# Redesigning a minibinder against a DUF2267 domain-containing protein

The target is a DUF2267 domain-containing protein from Streptomycetaceae.

Target sequence: MTWQELVDRIRTAGRYDSDAEAERVLRAVLRVLGAHVIGDERCELVRLLPAEAGALLAAQIPVTEPVTAPEFVERVALGLVLTPAEARWATSTVLTVVGAYVGDDLTRRILAGLPRGYALLFGLADLAPAA

Starting binder: SKEEVVEEIFEIVREEFDDEEYLEEAKEAAKELALSYYNQGKSDEEIREIAKKIVEAAIAYIEELKEMRQ

Predicted complex (target, then binder):
């Protein structure tokens, strides 16, 4: 999958009006995400995603302890100047698309290192393989 | 219909979440997750099948939001 294909998926899933808007959303969420995934899961995520996405993730300085899911959303909201509801939608759009792409196993391992509220952001009520 | 499924999810939120101050936010979070599944091509029936888990994920998020604001 290329960077542009990822942007197109975000635009479609998030119902954004333009590729430019979808790309801004994608970049903002990846910047916050890159600070919250560490260890082997971070390396796998960087390797599986398009090179530009991997570079954005790898450029972030990891936090000492993950913030809660609503605080993650607040950081996205500040970066895009969005309302809390708009930022939650944007965050979940990106994380759901990324999680679907990198697969169930990696997504569950990422979630295991994060507070429970992140399940909502990854669009995971019941993590079943793609049916 | 999508509207019927969303109302079913709201009913589960009302049954499982007893904080009136945050009830509307919990309903909205659960609705967003259901809509995300619709965008992934899930059917009404597929979403109904996991509706309780959708609500559980939404409540977990809202509990973190409550802690952050308190």
């Amino acid at each position: 999958m290329t960077w542009q294909e990822l942007v197109d998926r975000i635009r479609t899933a998030g119902r954004y009006d333009s590729d430019a808007e979808a790309e801004r959303v994608l970049r903002a969420v990846l910047r916050v995400l890159g600070a919250h995934v560490i260890g082997d899961e971070r390396c796998e995520l960087v390797r599986l995603l398009p090179a530009e996405a991997g570079a954005l993730l790898a450029a972030q300085i990891p936090v000492t302890e993950p913030v809660t899911a609503p605080e993650f959303v607040e950081r996205v909201a500040l970066g895009l100047v969005l309302t809390p509801a708009e930022a939650r939608w944007a965050t979940s759009t990106v994380l759901t698309v990324v999680g679907a792409y990198v697969g169930d196993d990696l997504t569950r391992r990422i979630l295991a290192g994060l507070p429970r509220g992140y399940a909502l952001l990854f669009g995971l009520a019941d993590l079943a393989p793609a049916a | 219909s999508k509207e019927e499924v969303v109302e079913e999810i709201f009913e589960i939120v009302r049954e499982e979440f007893d904080d009136e101050e945050y009830l509307e936010e919990a309903k909205e979070a659960a609705k967003e997750l259901a809509l995300s599944y619709y965008n992934q091509g899930k059917s009404d029936e597929e979403i109904r099948e996991i509706a309780k888990k959708i609500v559980e994920a939404a409540i977990a998020y809202i509990e973190e939001l409550k802690e952050m604001r308190q």

All structures and binding effects here are computational predictions, not measurements.

## 1. p.Tyr37Leu/p.Lys53Arg/p.Leu65Glu

This triple replacement is expected to weaken binding greatly. Binder Tyr37, on helix 2, hydrogen-bonds to the backbone of target Gly123 and Ala125; leucine has no hydroxyl and rests against target Leu127 instead. On helix 3, Arg53 loses the lysine's contacts, while Glu65 puts a charge against nonpolar target Pro70. The binder shifts, breaking the salt bridge from its Glu32 to target Arg88. No single replacement can be blamed. The starting binder remains the template, meaning the best design so far, from which the next mutant is made.

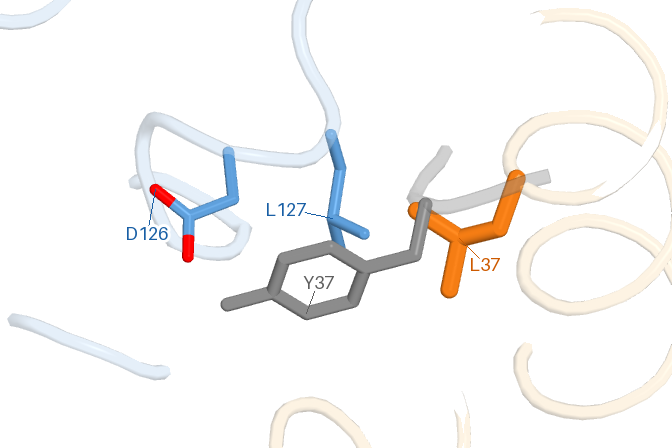
p.Tyr37Leu near target Asp126 and Leu127, with the old binder laid onto the new pose (old side chain gray, new one orange, target residues blue). Here and below, any dashes link polar atoms that lie close in one sampled model; a bond that most other predictions lack is treated as absent in the text.

## 2. p.Ala57Asn

In the model, p.Ala57Asn makes the binder less sticky toward the target. The helix 3 alanine only grazes target Leu120. Asparagine adds a hydrogen bond to the backbone of target Leu124, while binder Lys53 loses contact with target Asp126. The new bond may not repay the cost of stripping water from an amide.

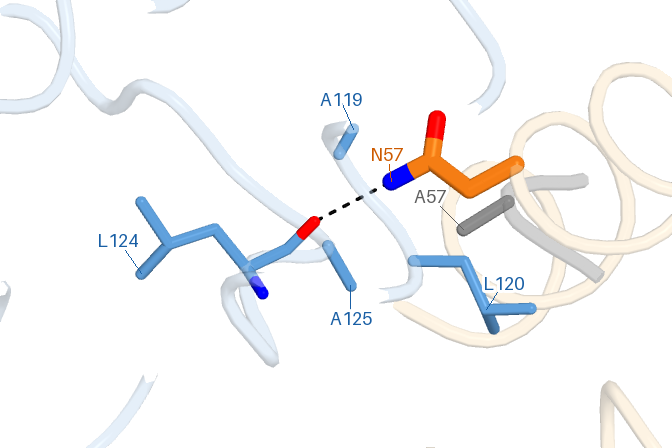
p.Ala57Asn beside target Ala119, Leu120, Leu124 and Ala125.

## 3. p.Ile50Met

Predicted affinity for the p.Ile50Met mutant stays about the same. Neither side chain at this helix 3 position holds a lasting contact with the target. Binder Lys53 again lets go of target Asp126, which suggests that contact is worth little. The template is unchanged.

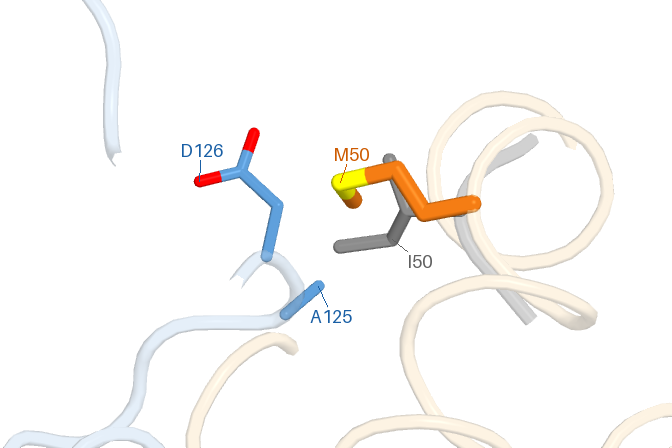
p.Ile50Met with target Ala125 and Asp126.

## 4. p.Tyr61Arg

Carrying p.Tyr61Arg, the modelled complex appears far less stable than the template's. Binder Tyr61 reaches from helix 3 into a pocket formed by target Ala69, Pro70, Val73, Arg88, Gly117, Leu120 and Leu121. The mutant cannot be placed reliably on the target. A flexible, positive side chain probably suits neither the largely nonpolar lining nor target Arg88.

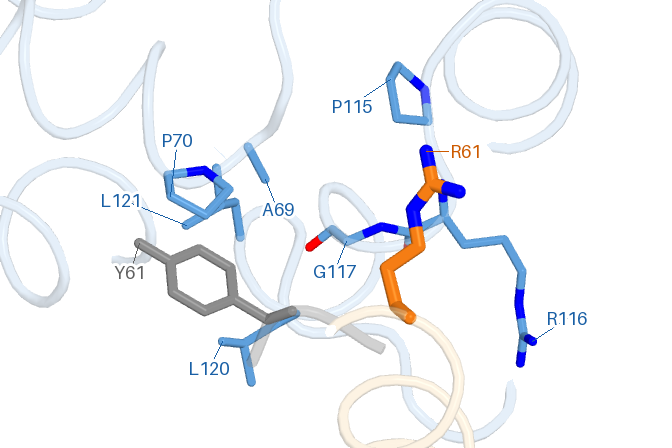
p.Tyr61Arg laid onto the template's pose, near target Ala69, Pro70, Leu120 and Leu121.

## 5. p.Tyr61Gln

Under p.Tyr61Gln, computed affinity moves sharply downward. Again, no dependable binding position emerges. Glutamine is neutral, so charge alone cannot explain this site's sensitivity; losing the ring's broad packing surface is a likelier cause.

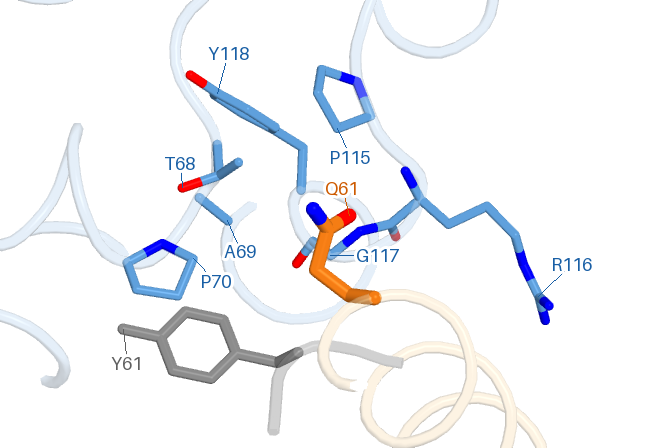
p.Tyr61Gln superimposed on the template's pose, near target Ala69, Pro70, Arg116 and Gly117.

## 6. p.Leu33Trp/p.Lys53Arg/p.Tyr61Met

Set against the template, this mutant's predicted binding is far inferior. Its placement is too uncertain to assign contacts. Binder Leu33 normally fits against target Leu120, Gly123 and Ala125, where tryptophan may be too bulky. Methionine keeps binder position 61 hydrophobic but lacks the ring, and Arg53 preserves a positive charge. Their effects cannot be separated.

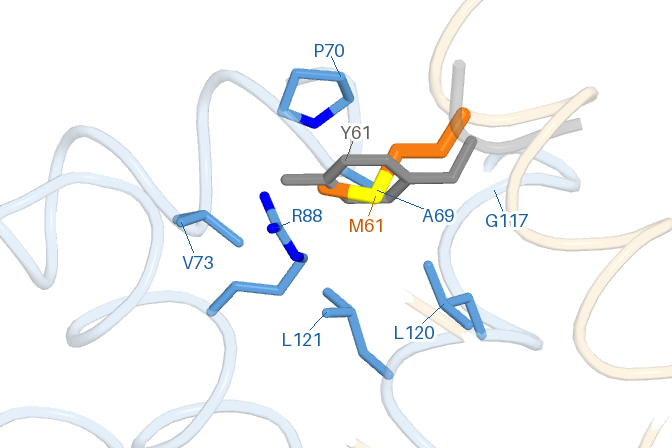
p.Tyr61Met among target Pro70, Val73, Arg88, Leu120 and Leu121.

## 7. p.Tyr61Glu

The p.Tyr61Glu replacement is expected to weaken binding severely. Glutamate could in principle pair with target Arg88, but no convincing complex forms. Giving up aromatic packing and burying a carboxylate probably cost too much.

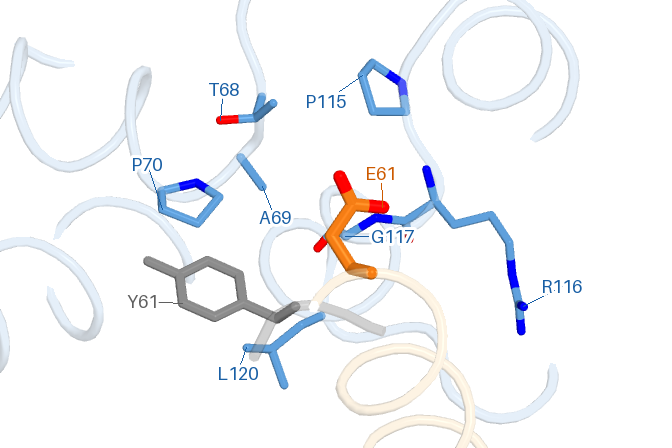
p.Tyr61Glu overlaid on the template's pose, near target Ala69, Pro70, Arg116 and Leu120.

## 8. p.Glu25Tyr/p.Lys53Glu/p.Ala60Glu

In the prediction, these replacements leave the binder about as sticky as before. Binder Glu60 keeps alanine's packing against target Arg116 and adds a salt bridge to it. Binder Glu53 touches target Ala125 but no longer Asp126, and binder position 25 stays out of lasting contact. The bridge may be worth little, or be offset by the other changes. The template stays.

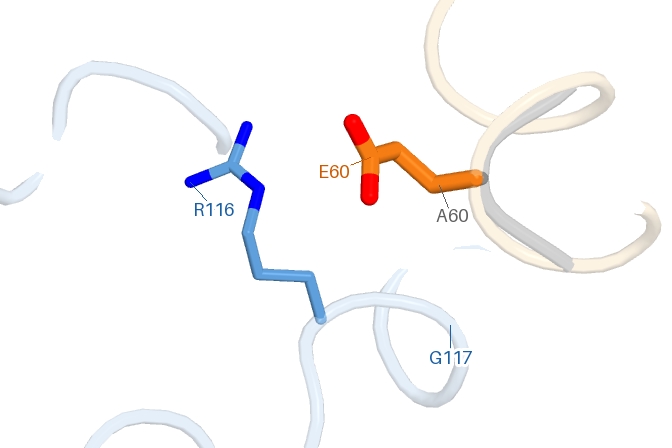
p.Ala60Glu with target Arg116 and Gly117.

## 9. p.Tyr37Leu

Predicted affinity for p.Tyr37Leu alone goes up. Leucine gives up the hydrogen bonds to the backbone of target Gly123 and Ala125 and merely brushes Gly123, while binder Gln40 gains packing against target Thr96. Helix 2 may settle differently, but the contacts do not fully explain the gain. Mutant 1's loss therefore seems to involve its other replacements, alone or in combination. This mutant becomes the template.

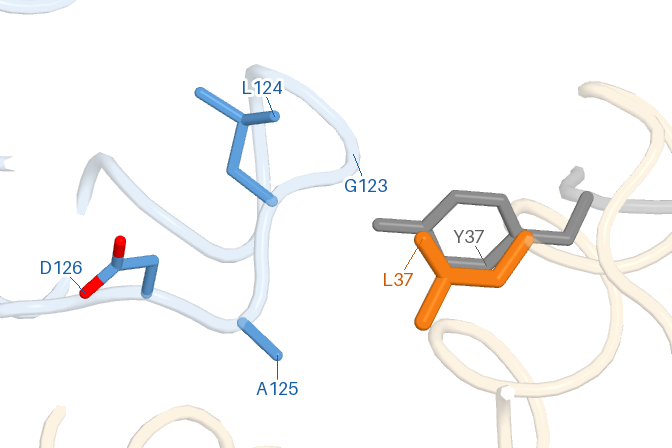
p.Tyr37Leu beside target Gly123, Leu124, Ala125 and Asp126.

## 10. p.Leu33Ile

With p.Leu33Ile, the computed complex looks much less stable than the template's. Binder Leu33 lies against target Gly123 and Leu124, whereas isoleucine meets target Leu120. New contacts appear elsewhere, including binder Ser36 with target Trp89, but binder Gln40 leaves target Thr96. Isoleucine is the same size but branches nearer the backbone, so shape seems to matter here as well as hydrophobicity.

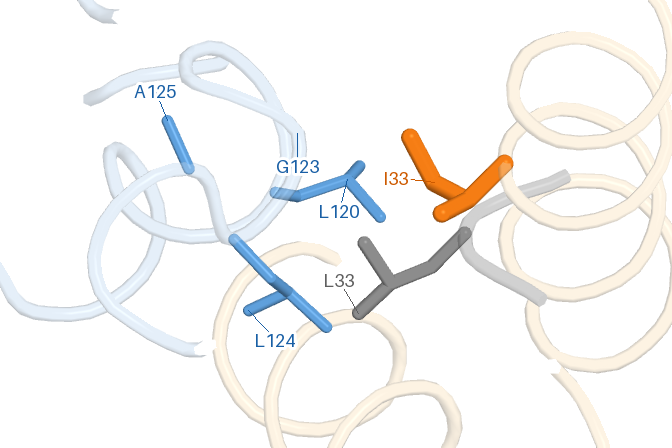
p.Leu33Ile with target Leu120, Gly123, Leu124 and Ala125.

## 11. p.Glu32Asp

Under p.Glu32Asp, predicted affinity hardly moves. The shorter acid keeps the salt bridge to target Arg88 and also leans on target Trp89. Elsewhere, contacts gained with target Leu124 and Ala119 may balance those lost with Thr96 and Ala125. Either acid seems adequate, and the template keeps Glu32.

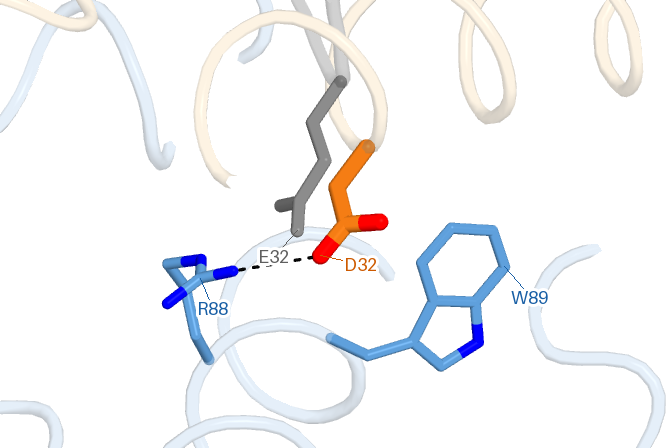
p.Glu32Asp beside target Arg88 and Trp89.

## 12. p.Ala57Asn

Compared with the Leu37 template, the p.Ala57Asn mutant is essentially indistinguishable in predicted binding. Where alanine only skims the target, asparagine again bonds to the backbone of target Leu124, and binder Ile50 gains contact with target Ala125. The same replacement was harmful in mutant 2, so context matters, but the extra bond brings no net gain in either setting. It is not kept.

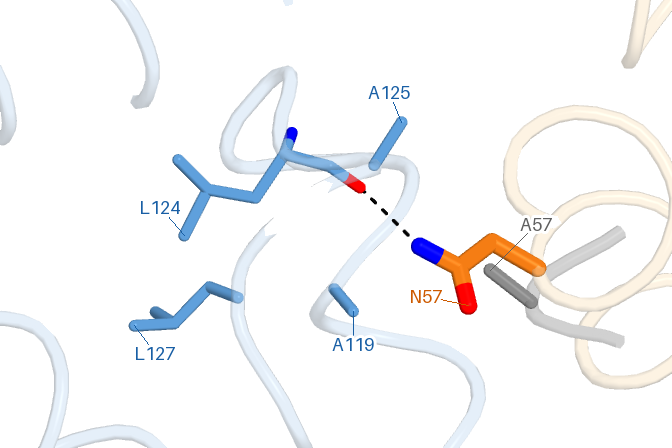
p.Ala57Asn near target Ala119, Leu124, Ala125 and Leu127.

## 13. p.Glu32Arg/p.Ile54Met/p.Glu64Ser

These replacements are expected to weaken binding drastically. The model finds no trustworthy arrangement of the pair. Binder Arg32 would face target Arg88 with a like charge. Serine is probably too short to replace binder Glu64, which packs against target Thr68 and Pro70 and bonds to the backbone of target Ala69, Arg116 and Gly117. Binder Ile54 has only a glancing contact to lose. Both lost acids are plausible causes, though neither is isolated.

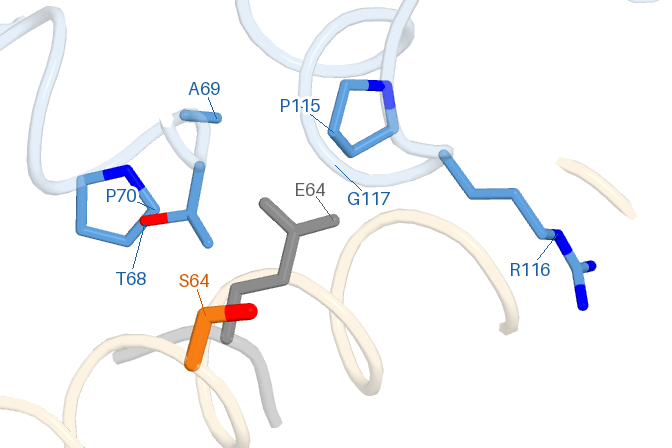
p.Glu64Ser among target Thr68, Ala69, Pro70, Arg116 and Gly117.

## 14. p.Tyr61Gly

As modelled, p.Tyr61Gly renders the binder far less sticky. No well-defined binding mode remains. Glycine offers nothing to fill the pocket around target Pro70, Leu120 and Leu121, and may also loosen helix 3.

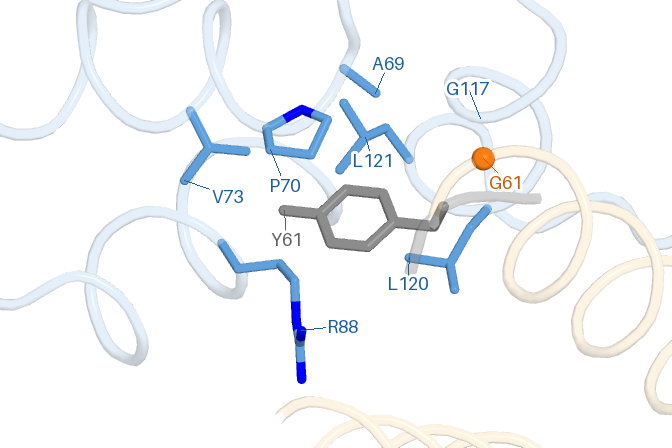
p.Tyr61Gly laid onto the template's pose, with target Pro70, Val73, Arg88, Leu120 and Leu121.

## 15. p.Lys31Asp/p.Leu37Ala/p.Ala60Glu

Predicted affinity for this mutant goes down steeply. Binder position 31 has no stable contact before or after, Ala37 just grazes target Leu127, and binder Glu60 meets target Arg116 without a salt bridge. The binder shifts, and its Glu32, Leu33 and Gln40 lose target Arg88, Gly123 and Thr96, respectively. As in mutant 1, a disturbed helix 2 may explain the loss, but the responsible replacement is unclear.

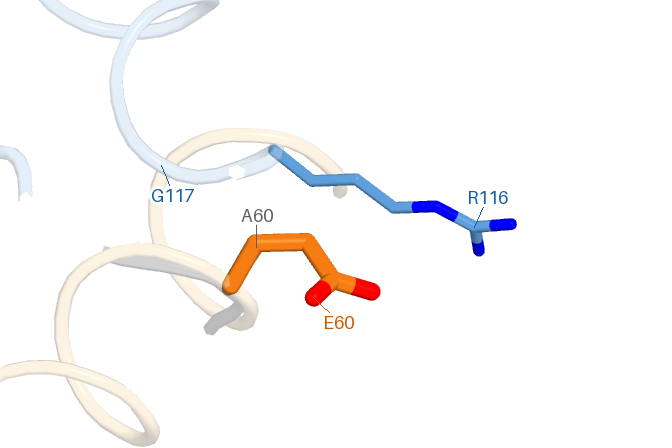
p.Ala60Glu alongside target Arg116 and Gly117.

## 16. p.Ser36Asn

Carrying p.Ser36Asn, the predicted complex appears more stable than the template's. The helix 2 serine scarcely reaches target Thr96 and Gly123. Asparagine packs against target Trp89 and Thr93 and hydrogen-bonds to Thr93. Binder Asn39 also picks up target Ala13 and Arg15, and binder Ala57 meets target Ala119. The longer polar side chain plausibly closes a gap to the target helix. This mutant becomes the template, carrying Asn36 and Leu37.

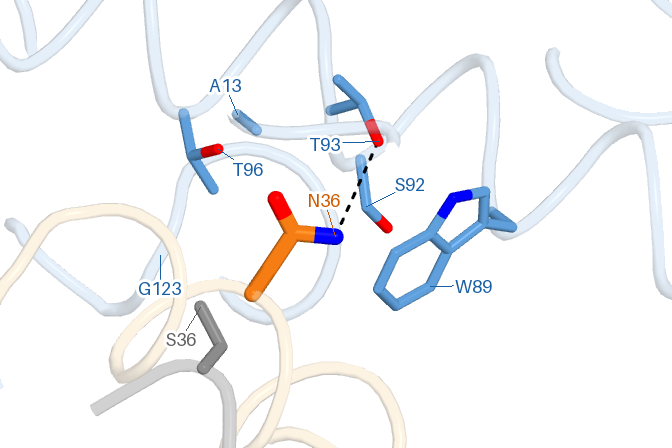
p.Ser36Asn near target Trp89, Ser92, Thr93 and Thr96.

## 17. p.Glu32Asp/p.Leu37Tyr/p.Lys53Gly

Under these replacements, computed affinity moves upward. The restored binder Tyr37 again bonds to the backbone of target Gly123 and Ala125, whereas Leu37 has no lasting contact in the template. Binder Asp32 keeps target Arg88 and Trp89, and binder Gly53, like the lysine before it, makes only slight contact. Binder Asn36 switches its hydrogen bond from target Thr93 to Ser92, and binder Ala29 gains target Leu120.

Since removing Tyr37 helped in mutant 9, its value may depend on its neighbors, but no single replacement can take the credit. All three enter the template.

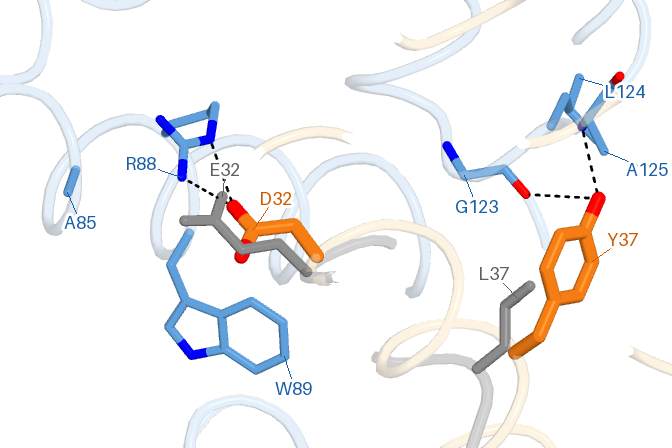
p.Glu32Asp/p.Leu37Tyr with target Arg88, Trp89, Gly123 and Ala125.

## 18. p.Asn36Ser/p.Gln40Arg/p.Lys42Ala

Set against the template, this mutant shows much the same predicted binding. Binder Ser36 loses the hydrogen bond to target Ser92. Binder Arg40 retains target Thr96 and adds packing and a backbone hydrogen bond at target Gly123, so gain and loss may cancel. Position 42, in a binder loop, has no stable contact either way. The template stays.

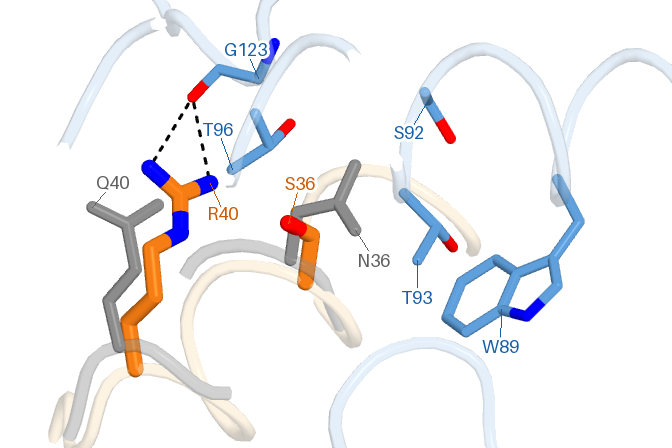
p.Asn36Ser/p.Gln40Arg near target Trp89, Ser92, Thr96 and Gly123.

## 19. p.Ile50Thr

The p.Ile50Thr replacement is expected to leave binding roughly as is. The smaller threonine mostly loses isoleucine's contact with target Ala125. Binder Tyr37 drops its bond to target Gly123, while binder Asn36 gains packing against target Trp89. As in mutant 3, position 50 looks peripheral, and the replacement is not kept.

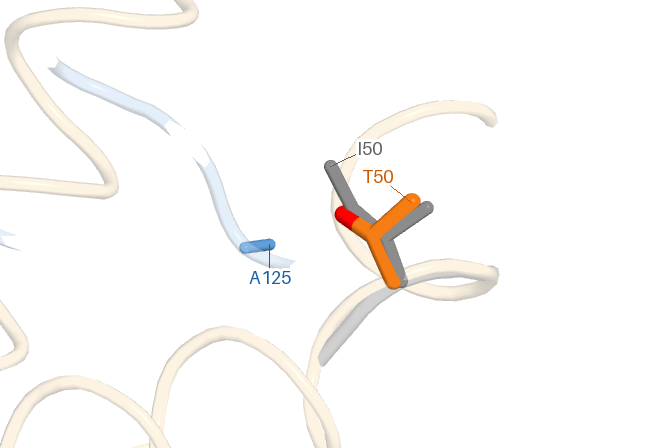
p.Ile50Thr beside target Ala125.

## The final design and what this target wants

The best design overall is mutant 17: SKEEVVEEIFEIVREEFDDEEYLEEAKEAAKDLALNYYNQGKSDEEIREIAKGIVEAAIAYIEELKEMRQ

It differs from the start by p.Glu32Asp/p.Ser36Asn/p.Lys53Gly and is predicted to bind far better, with a confidently modelled interface.

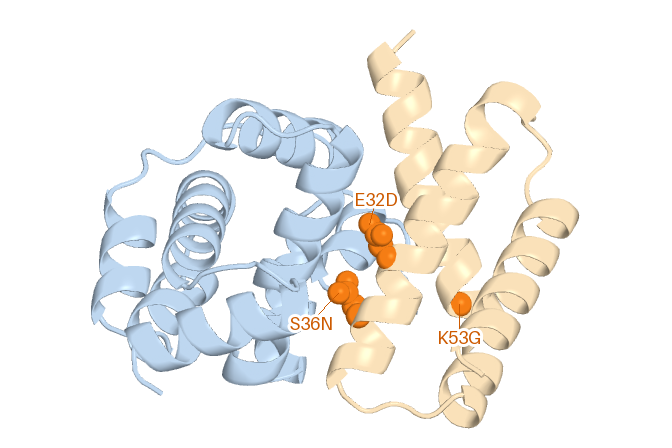
The final complex, with the target pale blue, the binder pale orange and side chains that differ from the start as orange spheres.

On binder helix 3, the predictions most clearly favor Tyr61 in the pocket around target Pro70, Val73, Leu120 and Leu121. Arginine, glutamine, glutamate and glycine each fare far worse; other aromatics are untested. Binder Glu64, which bonds to the target backbone, also looks worth keeping, though it is only replaced in combination.

On helix 2, they favor an acid at 32 facing target Arg88, leucine rather than isoleucine at 33, and asparagine at 36 to reach target Ser92 or Thr93. Serine at 36 does about as well when accompanied by binder Arg40 and Ala42. Position 37 takes tyrosine or leucine, depending on context.

Binder position 50 is tolerant, and 53 needs no side chain in the final setting. Extra polar contacts from binder positions 57 and 60 come with no predicted gain. Above all, the predictions argue against emptying or charging the Tyr61 pocket, reshaping Leu33, and combinations that pull the binder's acid at 32 away from target Arg88.